# Fitting a helical minibinder to the ATP synthase epsilon chain

How does a binder cover a greasy surface edged with charges and exposed backbone? This site on the ATP synthase epsilon chain from Faecalicoccus poses that problem: its strands display hydrophobic side chains, while an adjoining loop carries two arginines. A binder must bury the nonpolar surface without stranding polar groups away from water.

The target sequence: MISLKIVTPRGRYLEKKVKSIHLTSVEGEMTVLVNHMPIFASILPCELVLVDESDTRLEYALSGGFFHLEKNEAMLLTDAIEGKGDIDIERAKRAYRRARDRIDKKDSATNMKRANLALVRAMNRIHVHDD

The starting design, a 67-residue minibinder with two helices: DDDDDRRGRRSWKAARKIYKGLFEGMFETLEMLQKSGVSEKIKRKVFKAFIKLLDEFFDAIEELRDD

Co-folded model of the target and the binder:
């Protein structure tokens, strides 16, 4: 089993033993199983899929973050995470529209980069909710 | 006493705001480290130290809540 801990700005979101962790790093999608080699990776906005010790599939929308695995101890630091059933789809759609509006205004290069990230995060939440 | 309960709730809320600020600073630090030339060994050590601190601080804050 892999011991997974997920930490957010609101505190410890989850601490759970899982058989597998599926997420998307900047290097690509990956599935982590027991005894996987050590990892440290930047995580993109993506769907997080866990299979727990009861073989239950758990699905979340991640805003991105950092992931570390060593000796079957996994730690995920993320700005935001929502369970699929907990996603407020109307808020996600509003976030999408706000990000689109910021992109259309064409502020600085830094503001465009942040607006694009917000757009991708909103799209991810919508996709996870609808999937 | 309402004043004591209100003060305790304010202290707990203040501590959680500090935790959030700490998290955000650590997150920005990790972003900077990923763009730097420092070794993966240093990045892993920093990340593990950050998670340990955040986790212990959060536990201490939640004990102050005393439900």
């Amino acid at each position: 089993m892999i011991s997974l801990k997920i930490v957010t700005p609101r505190g410890r979101y989850l601490e759970k033993k899982v058989k597998s962790i599926h997420l998307t790093s900047v290097e690509g999608e990956m599935t982590v199983l027991v005894n996987h080699m050590p990892i440290f990776a930047s995580i993109l906005p993506c769907e997080l899929v866990l299979v727990d010790e009861s073989d239950t599939r758990l699905e979340y929308a991640l805003s991105g973050g950092f992931f570390h695995l060593e000796k079957n101890e996994a730690m995920l630091l993320t700005d935001a995470i929502e369970g699929k059933g907990d996603i407020d789809i109307e808020r996600a759609k509003r976030a999408y529209r706000r990000a689109r509006d910021r992109i259309d205004k064409k502020d600085s290069a830094t503001n465009m980069k942040r607006a694009n990230l917000a757009l991708v995060r909103a799209m991810n939440r919508i996709h996870v909710h609808d999937d | 006493d309402d004043d004591d309960d209100r003060r305790g709730r304010r202290s707990w809320k203040a501590a959680r705001k500090i935790y959030k600020g700490l998290f955000e600073g650590m997150f920005e630090t990790l972003e900077m480290l990923q763009k730097s030339g420092v070794s993966e060994k240093i990045k892993r050590k920093v990340f593990k130290a950050f998670i340990k601190l955040l986790d212990e601080f959060f536990d201490a804050i939640e004990e102050l809540r005393d439900d």

All structures and binding outcomes here are computed, and none is measured. Each variant is made from and compared with the incumbent, the best design so far. Replacements are always in the binder.

## 1. What do Y19->W and L30->I do?

Predicted binding is sharply reduced. In the incumbent's first helix, Y19 hydrogen-bonds to the backbone of target T8 and lies against P9 and G11, while L30 touches target F66. Tryptophan's larger ring may not fit that loop, but the variant yields no reliable pose, so the cause is uncertain.

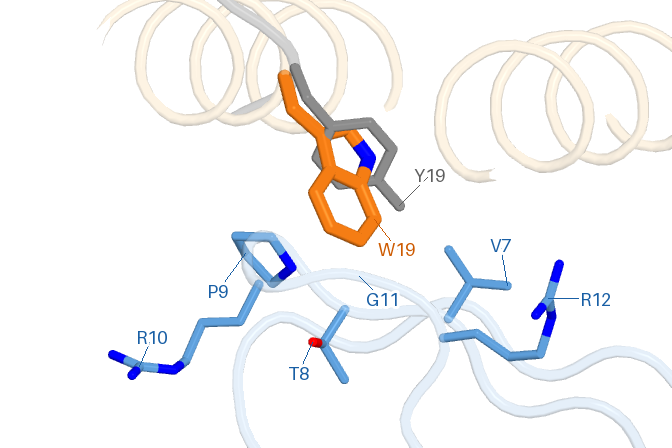
Y19->W overlaid on the earlier design's pose near target T8, P9 and G11, with the old side chain gray, the new one orange and target residues blue. The close-ups each come from a single predicted structure, whose polar contacts are dashed; the text follows the consensus of the predictions, so the two can differ.

## 2. How do F27->Y and I51->F fare?

Predicted binding is improved. Y27 keeps the old ring's packing and adds a hydrogen bond to the backbone of target G65. On the second helix, F51 retains isoleucine's contacts with target V7, M75 and L77 and extends to K5 and L76. Binder D55 also gains a backbone hydrogen bond with target R12. Either replacement could be responsible, and both are carried forward.

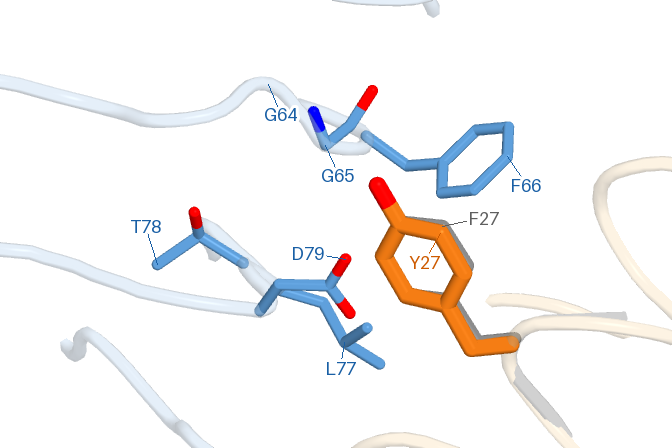
F27->Y beside target G65, F66, L77 and T78.

## 3. What follows from E31->K and F58->L?

Predicted binding is essentially unchanged, so the incumbent stays. Binder position 31 touches target F66 with either charge, and L58 rests on target G11 and R12 as phenylalanine does. Neither an acid at 31 nor a ring at 58 appears necessary.

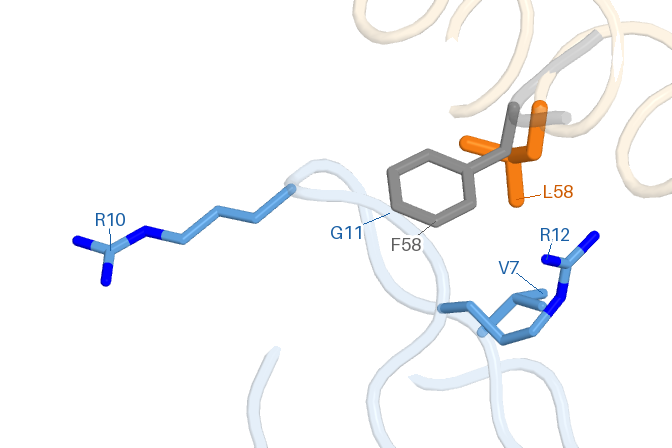
F58->L beside target G11 and R12.

## 4. What happens with K48->R and F58->R?

Predicted affinity falls steeply. R48 preserves the salt bridge to target E70 and adds a hydrogen bond to H68. R58 bonds to the backbone of target R10 but gives up the packing against R12. Placing a positive charge beside those two arginines plausibly costs more than the new bonds return.

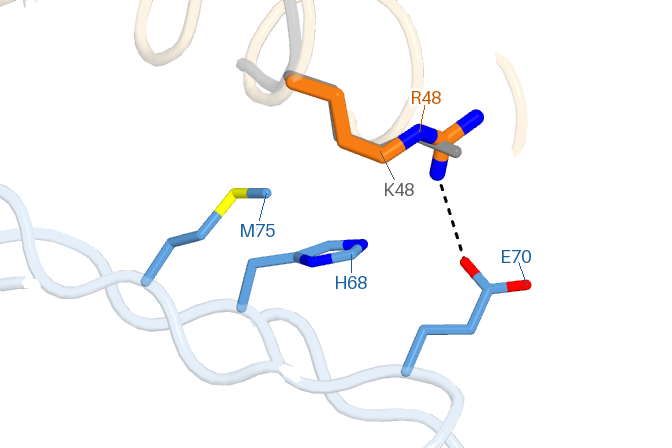
K48->R beside target H68, E70 and M75.

## 5. Where do Y27->M and K48->R lead?

Predicted affinity holds about level, and the incumbent remains. M27 loses the bond to target G65 and covers less surface, but still meets F66 and L77, so tyrosine's hydroxyl seems dispensable. R48 again pairs with target E70. Its tolerance here points to F58->R as the likelier liability in the previous variant.

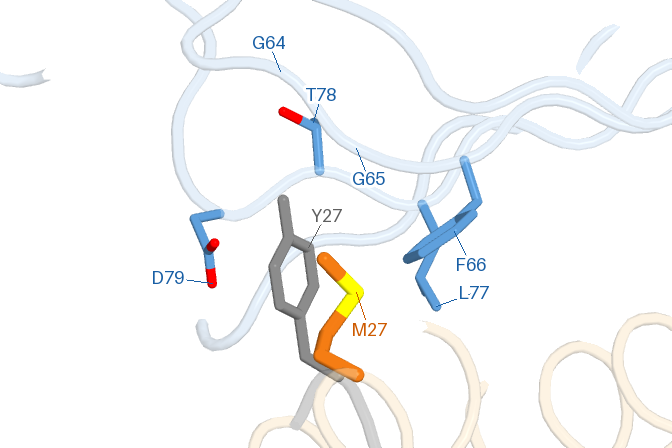
Y27->M beside target G65, F66 and L77.

## 6. What is the effect of F23->N and D55->Y?

This pair is expected to reduce affinity greatly. F23 spans target V7, T8, P9, L77, T78 and D79, whereas the small, polar N23 only touches P9 and bonds to the T8 backbone. Y55 finds a hydrogen bond to target E15 but forfeits the salt bridges to K5 and R12. Lost burial and lost charge pairing may both contribute.

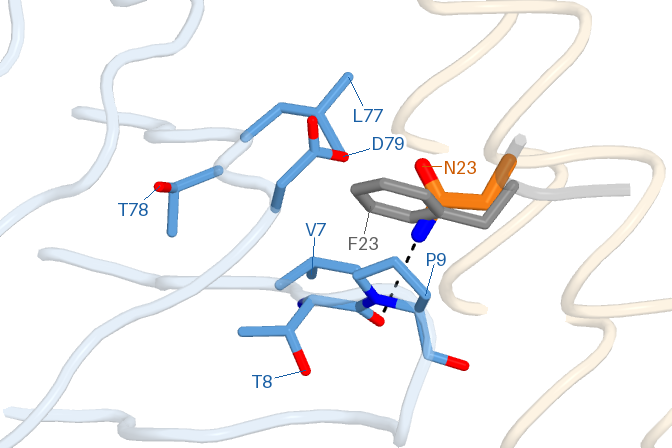
F23->N beside target V7, T8, P9 and L77.

## 7. What comes of L30->V and R44->V?

Predicted affinity rises, and this variant becomes the incumbent with both valines. V30 still touches target F66, and V44 still meets target F40 and H68, so the contacts offer no clear explanation. A compact nonpolar group may suit those rings better than a long, charged arginine, but neither replacement is tested alone.

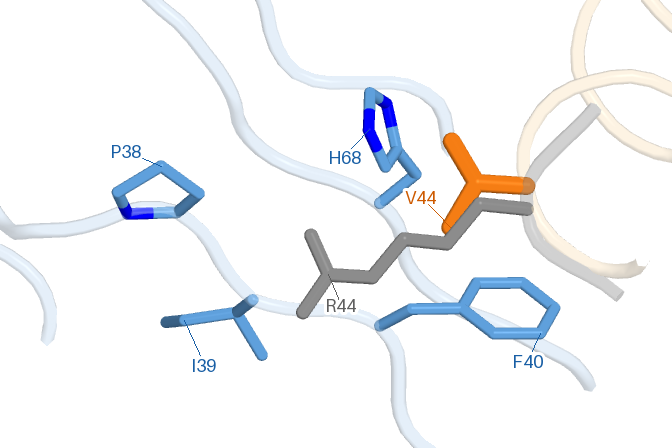
R44->V beside target F40 and H68.

## 8. How does the design respond to Q34->N and F51->I?

Predicted binding is reduced. The shorter N34 keeps glutamine's hydrogen bond to target S42 but no longer lies against F40 and F66. I51 withdraws from target K5 and L76, and the backbone hydrogen bonds made by binder Y27 and D55 disappear. Both replacements shrink side chains, which probably loosens the fit.

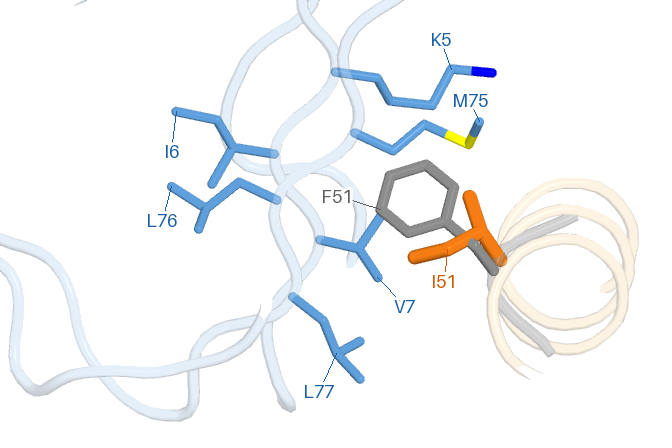
F51->I beside target K5, V7, M75, L76 and L77.

## 9. What do Y19->H and D55->E bring?

Predicted affinity drops sharply. H19 bonds to the backbone of target P9 instead of T8 and loses tyrosine's packing along P9, R10 and G11. The longer E55 keeps both salt bridges but loses the backbone hydrogen bond with target R12. Reach may matter at either position, even when aromaticity or charge is conserved.

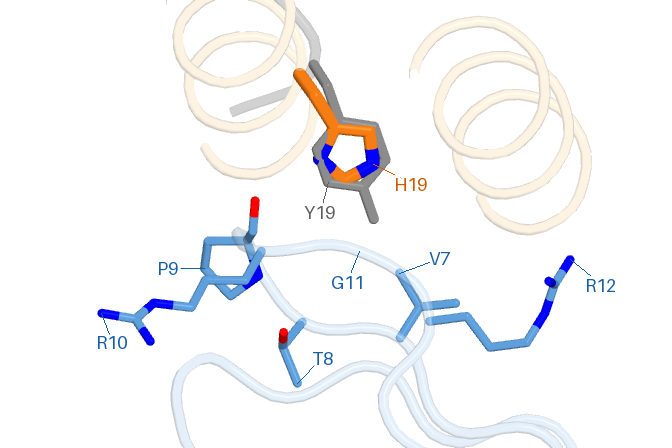
Y19->H beside target T8, P9, R10 and G11.

## 10. Do K43->Q and F58->W alter the picture?

Predicted binding stays much the same. Q43 touches target F40 as lysine does, and W58 adds target R10 to the contacts with G11 and R12. Elsewhere, binder Y27 loses its bond to target G65 and binder Q34 loses some packing. The larger ring is accommodated without net benefit, and neither replacement is kept.

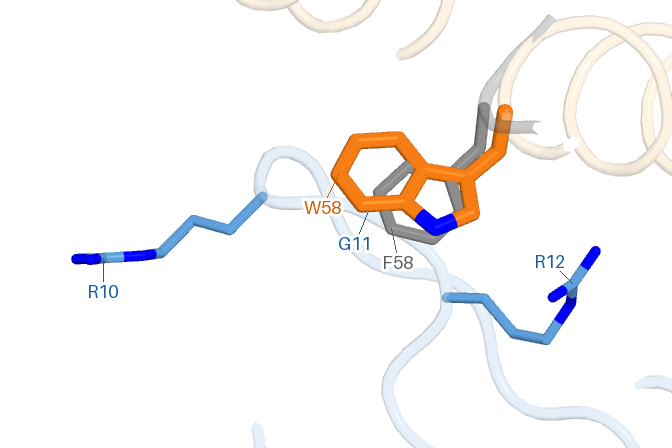
F58->W beside target R10, G11 and R12.

## 11. What about K43->Q with D67->H?

Predicted affinity barely moves, leaving the incumbent in place. Q43 again sits against target F40, suggesting that this contact needs no positive charge. Position 67, at the binder's tail, makes no lasting target contact as either aspartate or histidine.

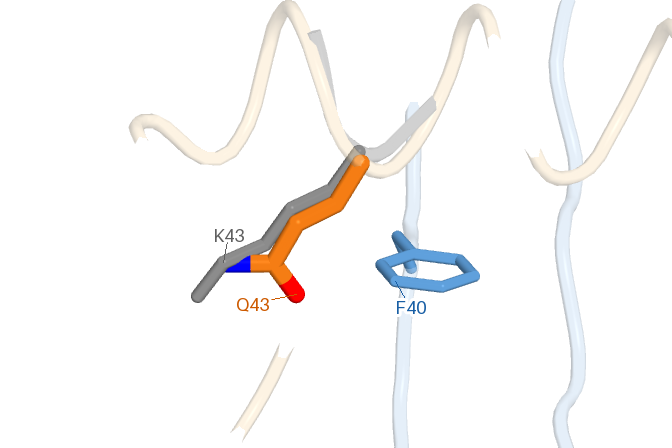
K43->Q beside target F40.

## 12. How do Y27->I and D55->E play out?

Predicted binding is strongly reduced. I27 retains only target F66 and L77, while E55 again keeps its salt bridges without the backbone bond to target R12. Methionine at 27 is tolerated with the same partners as isoleucine, so that smaller footprint alone is a poor explanation. Isoleucine's branched shape or glutamate's extra length may be the trouble.

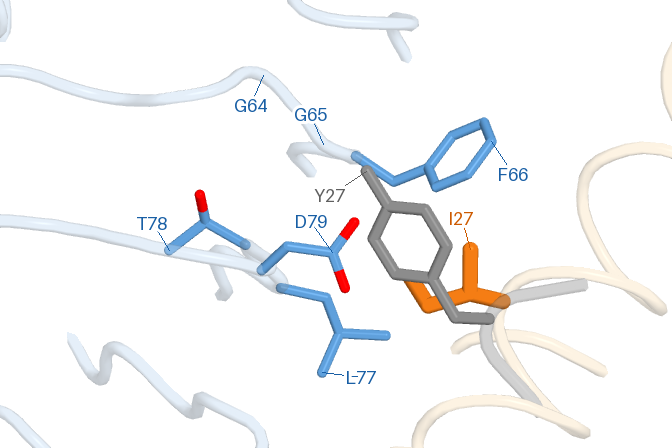
Y27->I beside target G65, F66, L77 and T78.

## 13. What results from K20->M and F51->I?

The combination is expected to reduce affinity. M20 settles against target P9, which lysine only grazes. I51 once more loses target K5 and L76, and binder D55 loses its backbone bond with target R12. A second decline with isoleucine, alongside a different replacement, supports a preference for phenylalanine at 51.

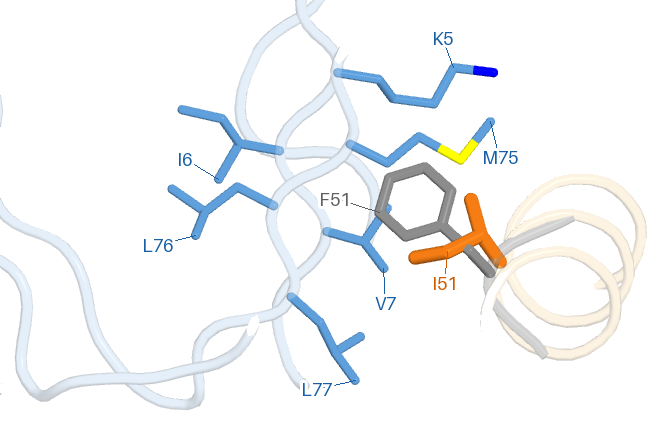
F51->I beside target K5, V7, M75, L76 and L77.

## 14. What changes with Y19->H and D55->S?

Predicted affinity falls a long way. H19 touches target P9 and G11 this time, but still bonds to the P9 backbone in place of T8. Short, neutral S55 hardly reaches the target and forms neither salt bridge with K5 and R12. Both grips on this end of the site change together, so their shares cannot be separated.

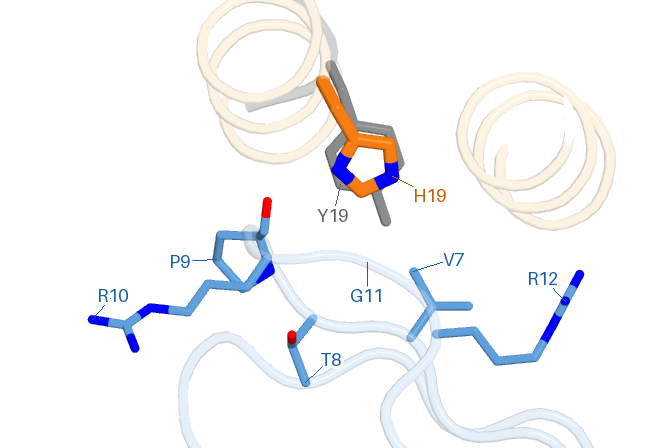
Y19->H beside target T8, P9, R10 and G11.

## 15. How are Y27->H and L54->I received?

Predicted binding is reduced. H27 keeps only target F66 and L77, setting a polar ring against nonpolar partners that may suit methionine or tyrosine better. I54 loses leucine's contact with target V7, and binder F51 slips off target L77. Poorer coverage of the hydrophobic strands is a reasonable inference.

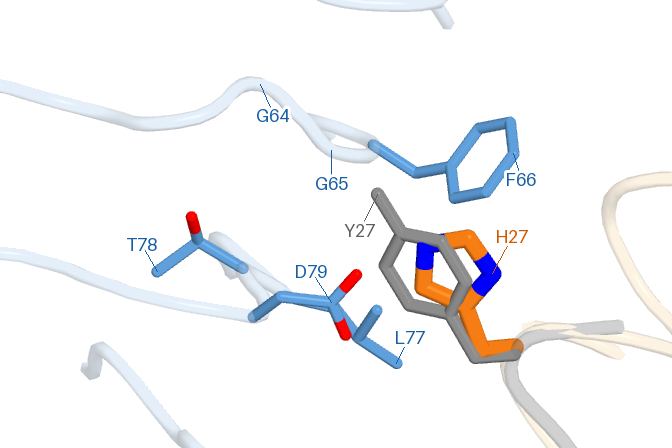
Y27->H beside target G65, F66 and L77.

## 16. What happens when Y19->H accompanies Y27->I?

A large loss of affinity is predicted. The variant removes the tyrosines that bond to the backbones of target T8 and G65, and no trustworthy pose emerges to show new contacts. Both replacements have appeared in other steep declines, and here the binder suffers even with D55 intact.

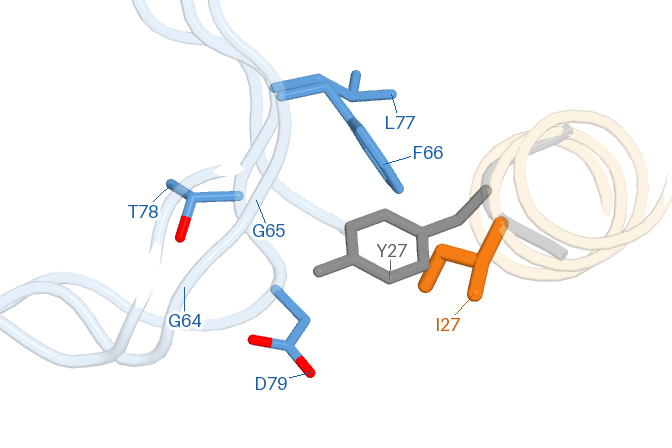
Y27->I overlaid on the earlier design's pose near target G65, F66 and L77.

## 17. What do R16->H and F51->M produce?

Predicted binding is much reduced. H16 packs against target R10 and bonds to its backbone, where arginine scarcely makes contact. M51, like isoleucine, meets target V7, M75 and L77 but misses K5 and L76, and binder Y27 and D55 lose their backbone bonds. The missing ring probably contributes, though the contacts do not explain why this drop is so large.

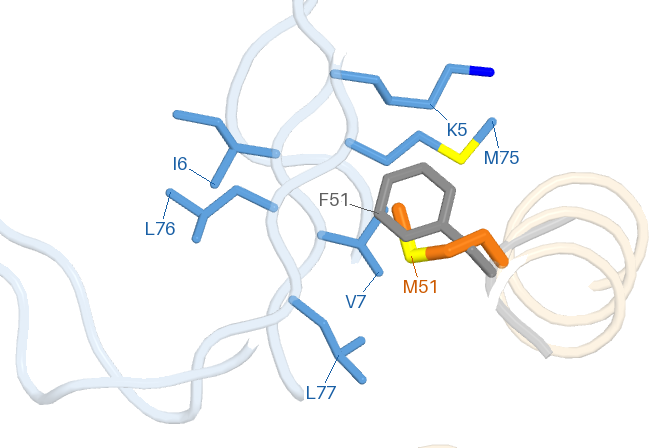
F51->M beside target K5, V7, M75, L76 and L77.

## 18. What is the outcome of Q34->F and E40->K?

Predicted binding is effectively unchanged, and neither replacement is kept. F34 trades the hydrogen bond to target S42 for packing across F40, A41, S42 and F66. Binder K40 lacks glutamate's contact with target F40. The added packing may simply offset what is lost.

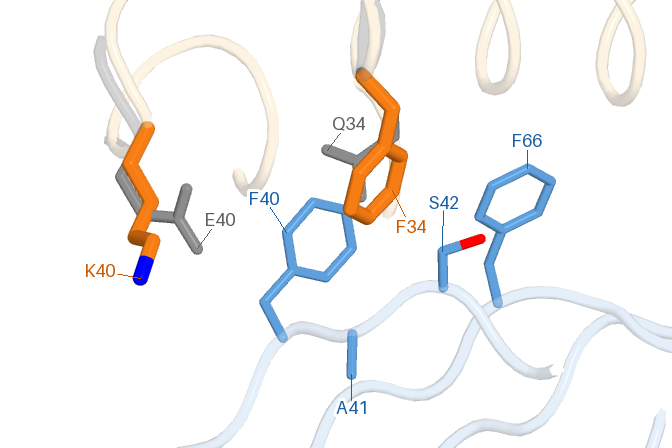
Q34->F and E40->K near target F40, A41, S42 and F66.

## Which design comes out best, and what does the target want?

The best design is variant 7, carrying F27->Y, L30->V, R44->V and I51->F. Its interface is confidently modelled, and its predicted binding is far better than the starting design's.

The final sequence: DDDDDRRGRRSWKAARKIYKGLFEGMYETVEMLQKSGVSEKIKVKVFKAFFKLLDEFFDAIEELRDD

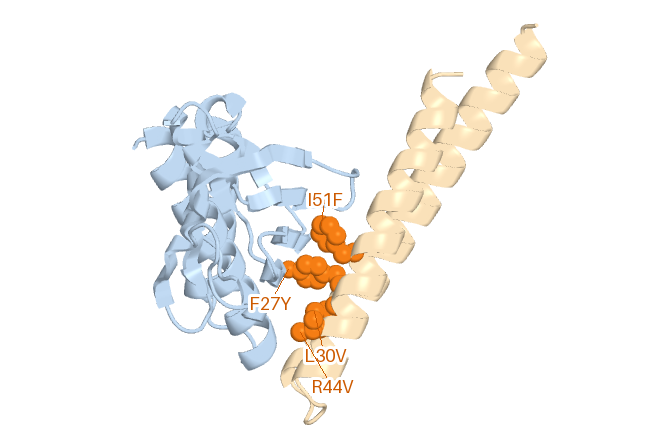
The final complex, with the target pale blue, the binder pale orange and side chains that differ from the start as orange spheres.

Because replacements come in pairs, preferences at single positions remain inferences. The predictions favor an aromatic core, with binder F23, Y27, F47 and F51 covering target V7, F66, M75 and L77, and L54 adjoining V7. Phenylalanine at 51 fares better than isoleucine or methionine, while 27 also accepts methionine. F47 is never varied, so its role rests on contacts alone. Valines at 30 and 44 suffice against the target's rings.

Around that core, the predictions favor tyrosine at 19 to reach the target T8 backbone, and aspartate at 55 to pair with target K5 and R12. Binder D59 also pairs with R12, and lysine or arginine at 48 pairs with target E70. Position 58 accepts nonpolar side chains of several sizes, 34 accepts glutamine or phenylalanine, and 31, 43 and 67 appear permissive.

The models argue against arginine at 58 beside the target's arginine loop, against replacing Y19 or D55 even with similar residues, and against small or polar substitutes for the core rings. In these predictions, an added hydrogen bond seldom makes up for lost packing or charge pairing.